Substitutions in a nanobody against an Aquimarina lipocalin-like protein

The target is a lipocalin-like domain-containing protein from Aquimarina.

Target sequence: MKKSFLVCFLLTTLMLVSCGSDDDGGINNSLIGTWKLTNAAEGDGTPIMLLDCEENTTFTFTENMFTRRSFEANQDRTDCLPVEESTATYRTNGNLIELLDADGNVIVPTESQLSFAVAADVMTIRDTDPGTGNVVLELVFARQ

Starting nanobody, numbered sequentially along the chain: EVQLVESGGGLVQAGGSLRLSCVASGISLRFSWIAWYRQPPGNERDWVATIGFRYAYYADSVKGRFTVSRDNAKNTLYLQMNSLEPEDTATYYCWDYFNLIWGQGTLVTVSS

Co-folded model of the target and the binder:
Amino acid sequence: MKKSFLVCFLLTTLMLVSCGSDDDGGINNSLIGTWKLTNAAEGDGTPIMLLDCEENTTFTFTENMFTRRSFEANQDRTDCLPVEESTATYRTNGNLIELLDADGNVIVPTESQLSFAVAADVMTIRDTDPGTGNVVLELVFARQ
Amino acid sequence: EVQLVESGGGLVQAGGSLRLSCVASGISLRFSWIAWYRQPPGNERDWVATIGFRYAYYADSVKGRFTVSRDNAKNTLYLQMNSLEPEDTATYYCWDYFNLIWGQGTLVTVSS
Repeated sequence: MKKSFLVCFLLTTLMLVSCGSDDDGGINNSLIGTWKLTNAAEGDGTPIMLLDCEENTTFTFTENMFTRRSFEANQDRTDCLPVEESTATYRTNGNLIELLDADGNVIVPTESQLSFAVAADVMTIRDTDPGTGNVVLELVFARQ
Repeated sequence: EVQLVESGGGLVQAGGSLRLSCVASGISLRFSWIAWYRQPPGNERDWVATIGFRYAYYADSVKGRFTVSRDNAKNTLYLQMNSLEPEDTATYYCWDYFNLIWGQGTLVTVSS
């Protein structure tokens, strides 16, 4: 599905809005696409510098599949080359992302608070302390 | 090449301690969730512990005895195992949640 720039421009940037041009809208549909890592920060907002090709990392979500592409520097460190892609099935539970094993079970503990939010062309993934509710790490991605 | 390589396994007496290492190459562990699993002889793999971006989570059977930690400068995950019992005998594997890759395993044998 191709998104229209005009529709996103007209609807202001602060809303999680399906542009309606476009076919099956909803929060899960807003996650669909390819997302490139642009920023990382600690829970208090302290920036974390991206290292050694980390800025080339992409997450791709289809309706039920999650794919991560990672990159590593070539031998003379003049370029970032893709490594093998990793793919799993996933589901959402509200604003939580749950990766699934081959039997459809959540791979890692249900008390974990790996959350996402999408606003226009920005996706944020947060790791949250389940005891306090505080964000402890934030990863920011741009839609490709 | 993307790899996870476990080490530090061996023979230890019950009540003893052992520290396992999982070294990553070709990928960065900084923004990944990493788990320890173990496979007792003749059984399926069981979840042991996971370290998310910052917090660790433990199976009930190891809580209070095992500790996971991470050294991002060495791209290494550790499993400190204390108060070992014969039922802890297994091949221990690390697993990268986001890159979906297993290590080769390291054998821990706890004798009575």

All structures and binding outcomes here are computed predictions, not measurements.

Problem. The first variant changes phenylalanine 53 to lysine in CDR2 and leucine 100 to serine in CDR3. Phe53 rests on target Asp127 and Leu137, and Leu100 on target Ser86, Thr87 and Ala88. How does it compare with the starting design, our baseline?

Solution. Predicted affinity falls sharply, and no reliable binding pose emerges. Both substitutions make a hydrophobic side chain polar, so lost packing is a likely cause.

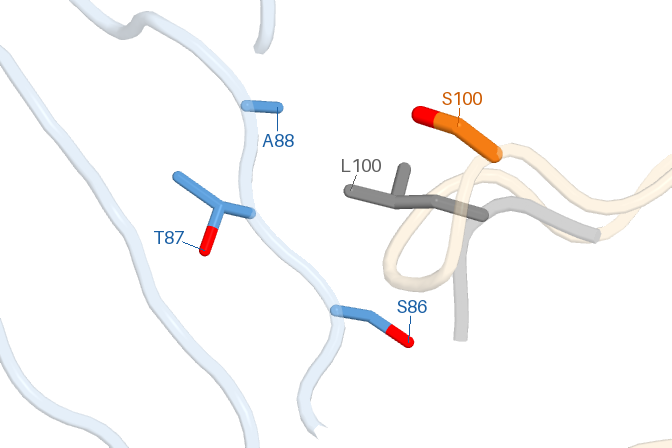
Leucine 100 to serine beside target Ser86, Thr87 and Ala88, with the old side chain gray, the new one orange and the target blue. Each close-up shows one of several predicted models, with close polar atoms joined by dashes; the text goes by what most predictions agree on, which may be fewer bonds.

Problem. Take arginine 30 to isoleucine and phenylalanine 31 to isoleucine in CDR1, with tyrosine 97 to leucine in CDR3. Arg30 forms a salt bridge with target Glu54 and a hydrogen bond to the target's Met49 backbone. Phe31 contacts target residues including Ile48, Leu50 and Leu139, and Tyr97 contacts target Leu99 and Val108. What follows?

Solution. Predicted binding is reduced, and the pose is uncertain. Isoleucine cannot reproduce the polar bonds of Arg30, though the other substitutions may also matter.

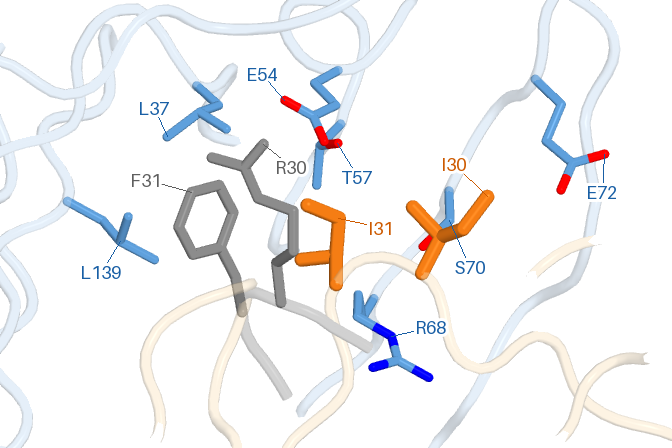
Phenylalanine 31 to isoleucine and arginine 30 to isoleucine, with target Leu37, Glu54, Arg68 and Leu139.

Problem. Now consider phenylalanine 31 to tyrosine, phenylalanine 53 to histidine and asparagine 99 to glutamine. Both phenylalanines touch target leucines, while Asn99 in CDR3 hydrogen bonds to target Arg68, Ser70 and Ser86. What do these modest chemical changes do?

Solution. Predicted affinity decreases greatly, with no dependable pose. More polar rings may suit the leucines poorly, or glutamine may be too long for its site.

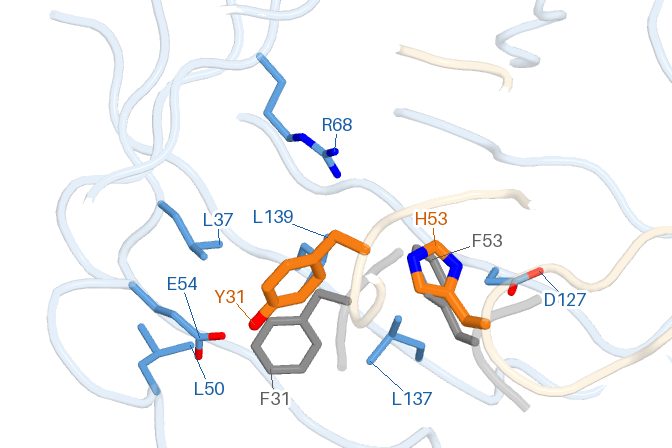
Phenylalanine 31 to tyrosine and phenylalanine 53 to histidine, with target Leu50, Glu54, Asp127 and Leu137.

Problem. This variant has glycine 52 to aspartate in CDR2 and phenylalanine 98 to threonine in CDR3. Gly52 grazes target Asp127, and Phe98 packs against target Phe59, Arg68 and Leu114. Where does it land?

Solution. Predicted binding is essentially unchanged, and the baseline stays. The nanobody docks differently, with Asp52 forming a salt bridge to target Arg68 and Thr98 against target Ser86. The new charge pair may offset the lost aromatic packing.

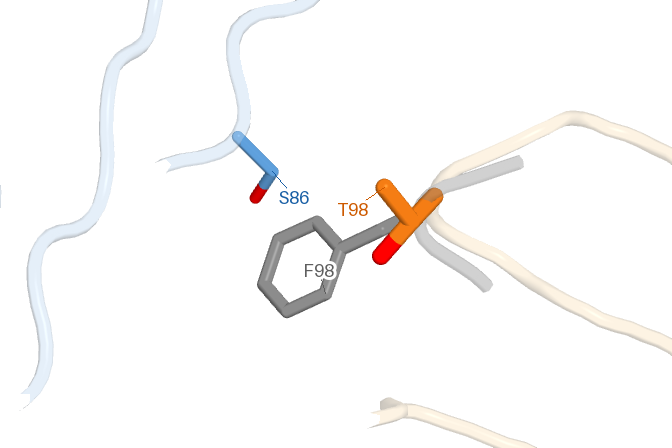
Phenylalanine 98 to threonine near target Ser86, with the earlier binder laid onto the new pose.

Problem. What about asparagine 99 to serine alone, at the residue that hydrogen bonds to target Arg68, Ser70 and Ser86?

Solution. Predicted affinity rises, and this variant becomes the baseline. Ser99 only brushes target Arg68 and Ser86, while binder Phe53 gains target Ile125 and Leu139, and framework Val2 gains target Glu84. Binder Phe31 loses target Ile48, and binder Tyr55 loses a hydrogen bond to target Asp129. The smaller side chain may let the loops settle better, outweighing the lost bonds.

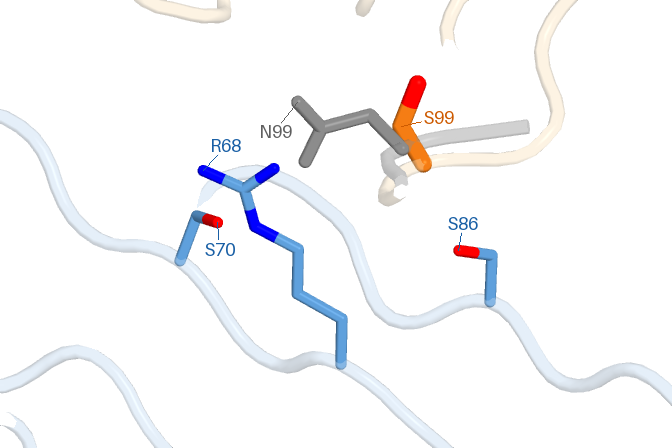
Asparagine 99 to serine, with target Arg68, Ser70 and Ser86.

Problem. Next come arginine 54 to glutamate in CDR2 and phenylalanine 98 to leucine. Arg54 now has a salt bridge to target Glu42, and Phe98 lies against target Phe59, Phe66, Arg68 and Leu114. What is the effect?

Solution. Predicted binding is greatly reduced, and the complex cannot be modelled reliably. The charge reversal could repel target Glu42, and leucine may fill the aromatic site less well.

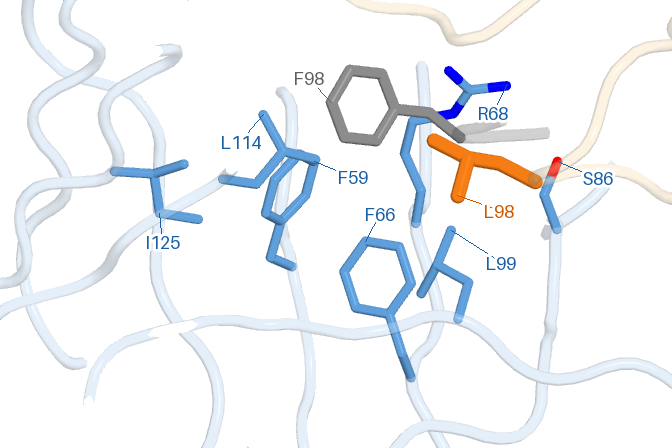
Phenylalanine 98 to leucine, with target Phe59, Phe66, Arg68 and Leu114.

Problem. Suppose phenylalanine 98 to leucine comes instead with phenylalanine 53 to methionine and tyrosine 55 to aspartate. Phe53 contacts target Ile125, Leu137 and Leu139, and Tyr55 in CDR2 covers target Asp129 and Pro130. How does this set fare?

Solution. Predicted affinity falls steeply, without a trustworthy pose. Three aromatic rings disappear, and the new aspartate may be repelled by target Asp127 and Asp129.

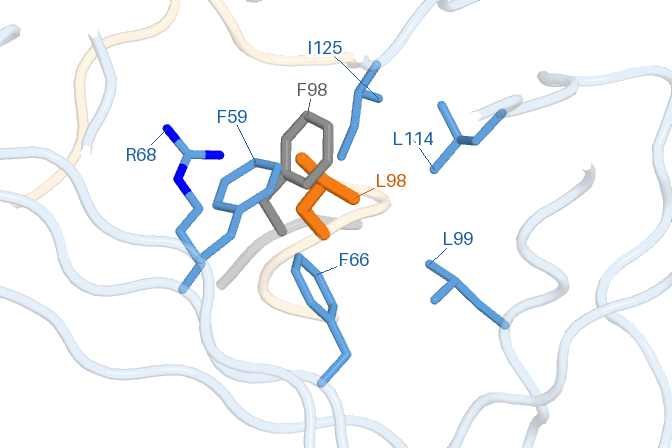
Phenylalanine 98 to leucine among target Phe59, Phe66, Leu99 and Ile125.

Problem. Within CDR3, change tyrosine 97 to alanine and phenylalanine 98 to tyrosine. Tyr97 touches target Val108 and hydrogen bonds to target Ser112, while Phe98 adjoins target Phe59 and Phe66. What happens?

Solution. There is a large decrease in predicted affinity, and the pose is unresolved. Alanine probably cannot reach either partner of Tyr97, and a hydroxyl at 98 may sit poorly among nonpolar rings.

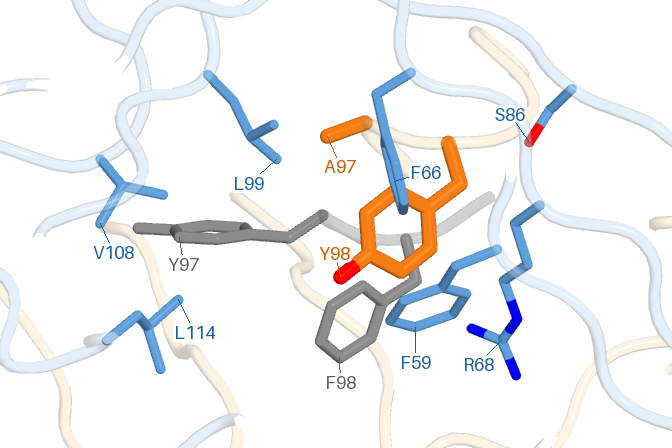
Phenylalanine 98 to tyrosine and tyrosine 97 to alanine, with target Phe59, Phe66, Val108 and Leu114.

Problem. Here we have arginine 30 to glycine, phenylalanine 53 to isoleucine and tyrosine 57 to methionine. Arg30 pairs with target Glu54, and Phe53 packs around target Leu137. Tyr57 in CDR2 hydrogen bonds to target Asp127 and the Thr128 backbone. What would you expect?

Solution. Predicted binding is much reduced, with no credible pose. The loss of polar anchors at 30 and 57 could explain this, as could the missing ring at 53.

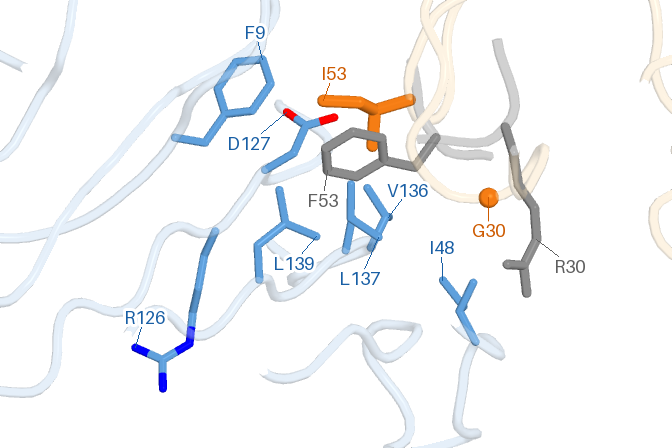
Phenylalanine 53 to isoleucine and arginine 30 to glycine, with target Ile48, Asp127, Leu137 and Leu139.

Problem. Try tryptophan 33 to valine, arginine 54 to glycine and serine 99 to asparagine. Trp33 in CDR1 leans on target Leu114 and Asp127, Arg54 pairs with target Glu42, and Ser99 skims target Arg68 and Ser86. Which way does the prediction move?

Solution. Predicted affinity decreases sharply, and no pose is well supported. Asparagine reverses the earlier gain and glycine removes a salt bridge, so valine's own effect cannot be read here.

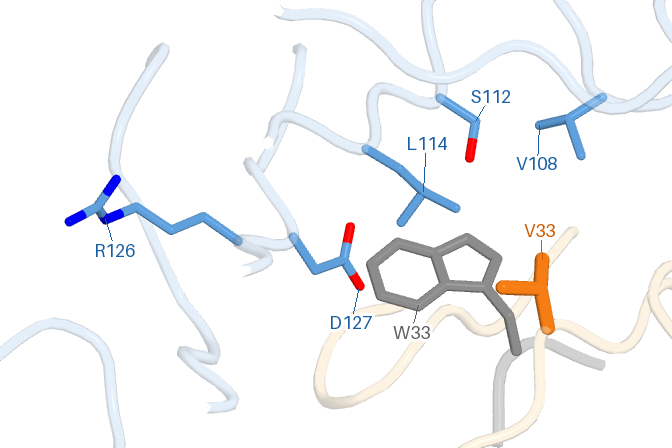
Tryptophan 33 to valine, with target Ser112, Leu114 and Asp127.

Problem. Combine serine 28 to alanine, phenylalanine 53 to tyrosine and phenylalanine 98 to tryptophan. Ser28 in CDR1 has slight contact with target Glu54. Phe53 lies along target Ile125, Leu137 and Leu139, and Phe98 against target Phe59, Phe66, Arg68 and Leu114. What results?

Solution. Predicted binding is improved, and all three substitutions enter the baseline. Tyr53 hydrogen bonds to target Glu42 and packs against target Ile48, Val136 and Leu137. Trp98 keeps phenylalanine's partners, Ala28 stays peripheral, and framework Tyr37 and Trp47 lose contacts with target Ile107 and Pro109. The new hydroxyl and the larger ring plausibly help, but neither is tested alone.

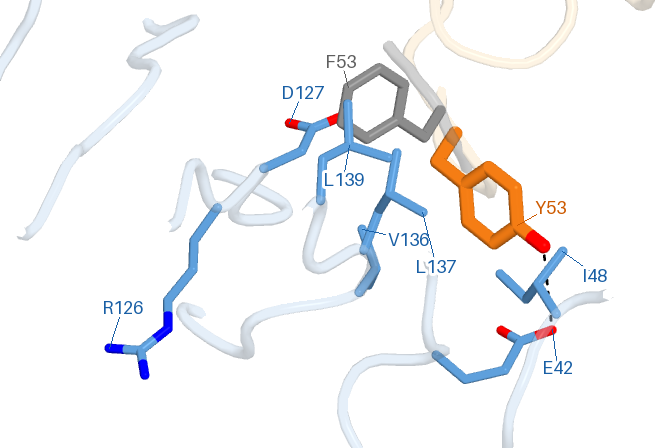
Phenylalanine 53 to tyrosine, with target Glu42, Ile48, Val136 and Leu137.

Problem. In CDR1, make phenylalanine 31 to leucine and tryptophan 33 to valine. Phe31 contacts target Ala40, Ile48, Leu50, Leu137 and Leu139. Trp33 lies along target Ser112 to Leu114 and hydrogen bonds to target Asp127. What does trimming both do?

Solution. Predicted affinity increases greatly, giving a new baseline with a shifted pose. Leu31 touches target Glu54, and Val33 packs against target Asp127, Val136 and Leu137. Binder Trp47 gains target Pro130 and Gly131, and binder Thr50 gains target Val136, although Tyr53 loses its hydrogen bonds. Less bulk may permit a better overall fit. Since Val33 also appeared in a much weaker prediction, its value may depend on the accompanying residues.

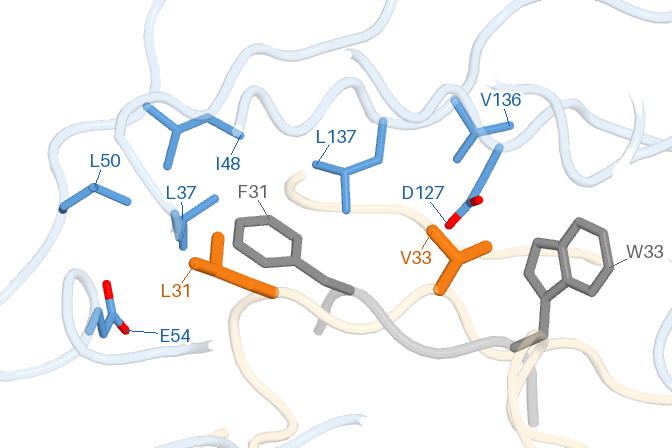
Phenylalanine 31 to leucine and tryptophan 33 to valine, with target Glu54, Asp127, Val136 and Leu137.

Problem. Now take valine 33 to lysine, glycine 52 to asparagine and tryptophan 98 to alanine. Val33 packs against target Val136 and Leu137, and Gly52 grazes target Val136. Trp98 contacts target Phe59, Phe66, Arg68, Ile97, Leu114 and Ile125, and hydrogen bonds to target Asp127. How does this compare?

Solution. Predicted affinity falls, and the baseline stands. In a shifted pose, Lys33 forms a salt bridge and Asn52 a hydrogen bond with target Asp127, while Ala98 retains only target Arg68. The polar gains apparently do not repay the lost hydrophobic packing.

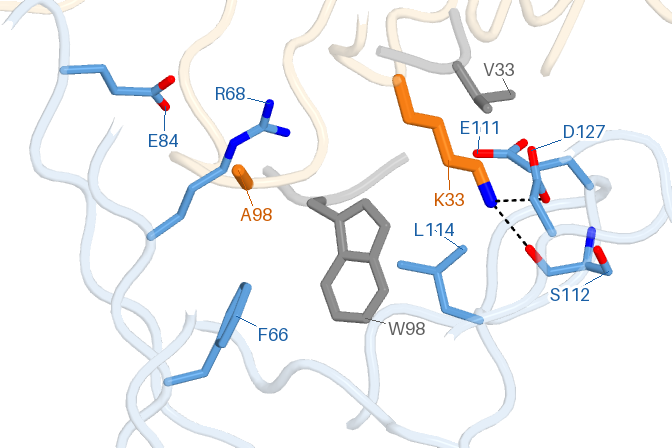
Tryptophan 98 to alanine and valine 33 to lysine, with target Phe66, Arg68, Leu114 and Asp127.

Problem. Consider serine 32 to tyrosine, tyrosine 97 to tryptophan and serine 99 to glycine. Ser32 in CDR1 brushes target Arg68, and Ser99 brushes target Leu99. Tyr97 packs against target Gln113, Leu114 and Asp127 and hydrogen bonds to the target's Thr128 backbone. What is the outcome?

Solution. Predicted binding is strongly reduced. Tyr32 adds hydrogen bonds to target Ser70 and Glu84, but Trp97 moves toward target Glu111 and Pro130 without tyrosine's backbone bond, and Gly99 makes no lasting contact. That lost bond or a looser CDR3 may be responsible.

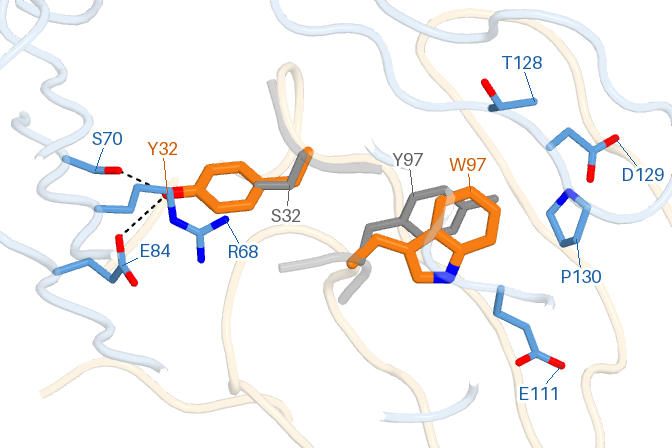
Tyrosine 97 to tryptophan and serine 32 to tyrosine, with target Ser70, Glu84, Glu111 and Pro130.

Problem. What follows from alanine 28 to serine, valine 33 to tryptophan and tyrosine 55 to serine? Ala28 lies loosely near target Val83 and Glu84, Val33 meets target Val136 and Leu137, and Tyr55 rests on target Glu42.

Solution. Predicted affinity decreases markedly. Trp33 and Ser55 both hydrogen bond to target Asp127, but the pose shifts, and binder Trp47 and Thr50 lose target Pro130, Gly131 and Val136. This fits the inference that bulk at 33 obstructs the baseline's pose, though the serines may contribute.

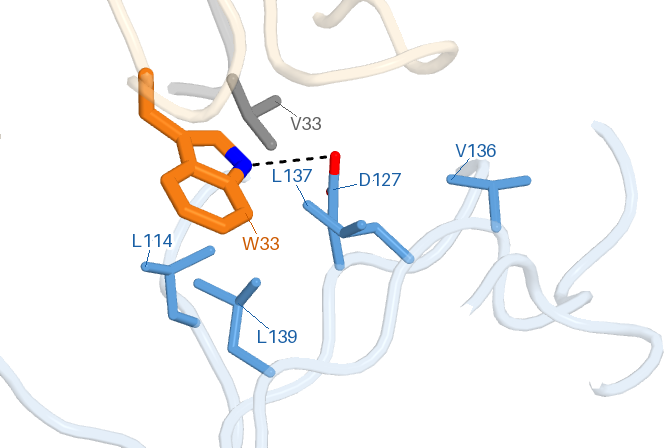
Valine 33 to tryptophan, with target Leu114, Asp127, Leu137 and Leu139.

Problem. Change glycine 26 to arginine, leucine 31 to lysine and tyrosine 57 to asparagine. Gly26 in CDR1 skims target Val83 and Glu84, Leu31 touches target Glu54, and Tyr57 covers target Asp129 and Val136. How does the variant fare?

Solution. Predicted affinity falls a long way, leaving no convincing pose. Despite the nearby glutamates, lysine may be poorly suited to target Ile48 and Leu50, and asparagine offers less surface than tyrosine.

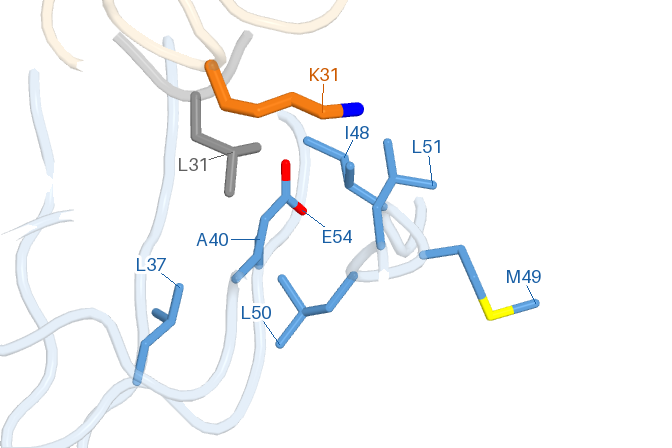
Leucine 31 to lysine laid onto the baseline pose, with target Ile48, Leu50, Leu51 and Glu54.

Problem. Take isoleucine 27 to glutamine and tyrosine 57 to threonine. Ile27 in CDR1 lightly touches target Val83 and Glu84, and Tyr57 packs against target Asp129 and Val136. What do these polar replacements do?

Solution. Predicted binding is greatly reduced. Gln27 hydrogen bonds to target Arg68, and Thr57 to target Asp129, but binder positions 50 and 57 both lose target Val136, and binder Tyr97 loses target Asp127. The lost packing probably outweighs the new bonds.

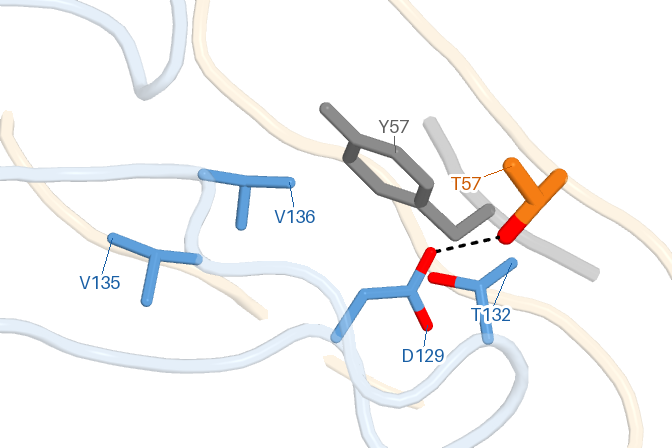
Tyrosine 57 to threonine, with target Asp129, Thr132, Val135 and Val136.

The best design overall carries Ala28, Leu31, Val33, Tyr53, Trp98 and Ser99. Its predicted affinity is far above that of the start, and its interface is confidently modelled.

Final sequence: EVQLVESGGGLVQAGGSLRLSCVASGIALRLSVIAWYRQPPGNERDWVATIGYRYAYYADSVKGRFTVSRDNAKNTLYLQMNSLEPEDTATYYCWDYWSLIWGQGTLVTVSS

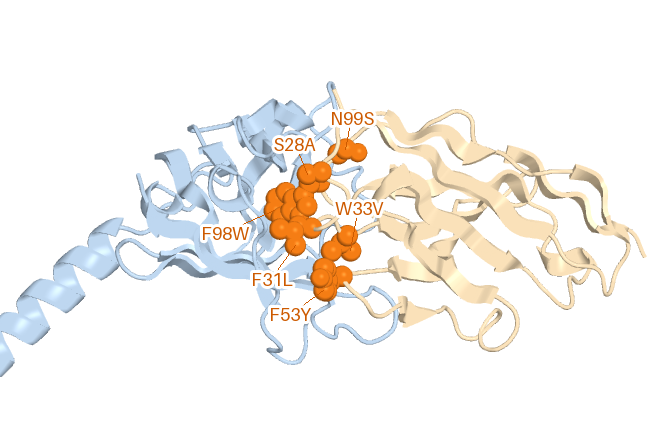
The final complex, with the target pale blue, the binder pale orange and the substituted side chains as orange spheres.

For this target, the predictions favor a large aromatic at binder position 98, with tryptophan lying against the target's hydrophobic patch of Phe59, Phe66, Ile97, Leu114 and Ile125. They favor tyrosine at 97 to bond with the target's Thr128 backbone, and rings at 53, 55 and 57 beside target Glu42, Ile48, Asp129 and Val136. Binder Arg30 and Asp96 supply salt bridges to target Glu54 and Arg68.

Elsewhere the predictions favor less bulk: serine at 99, and leucine at 31 together with valine at 33, which accompany packing of binder Trp47 and Thr50 along the target's Pro130 to Val136 stretch. They disfavor variants that remove Arg30, Arg54, Tyr57 or Tyr97, and extra hydrogen bonds bought at the cost of hydrophobic packing. Only Ser99 is tested alone, so the other preferences are inferences from combinations.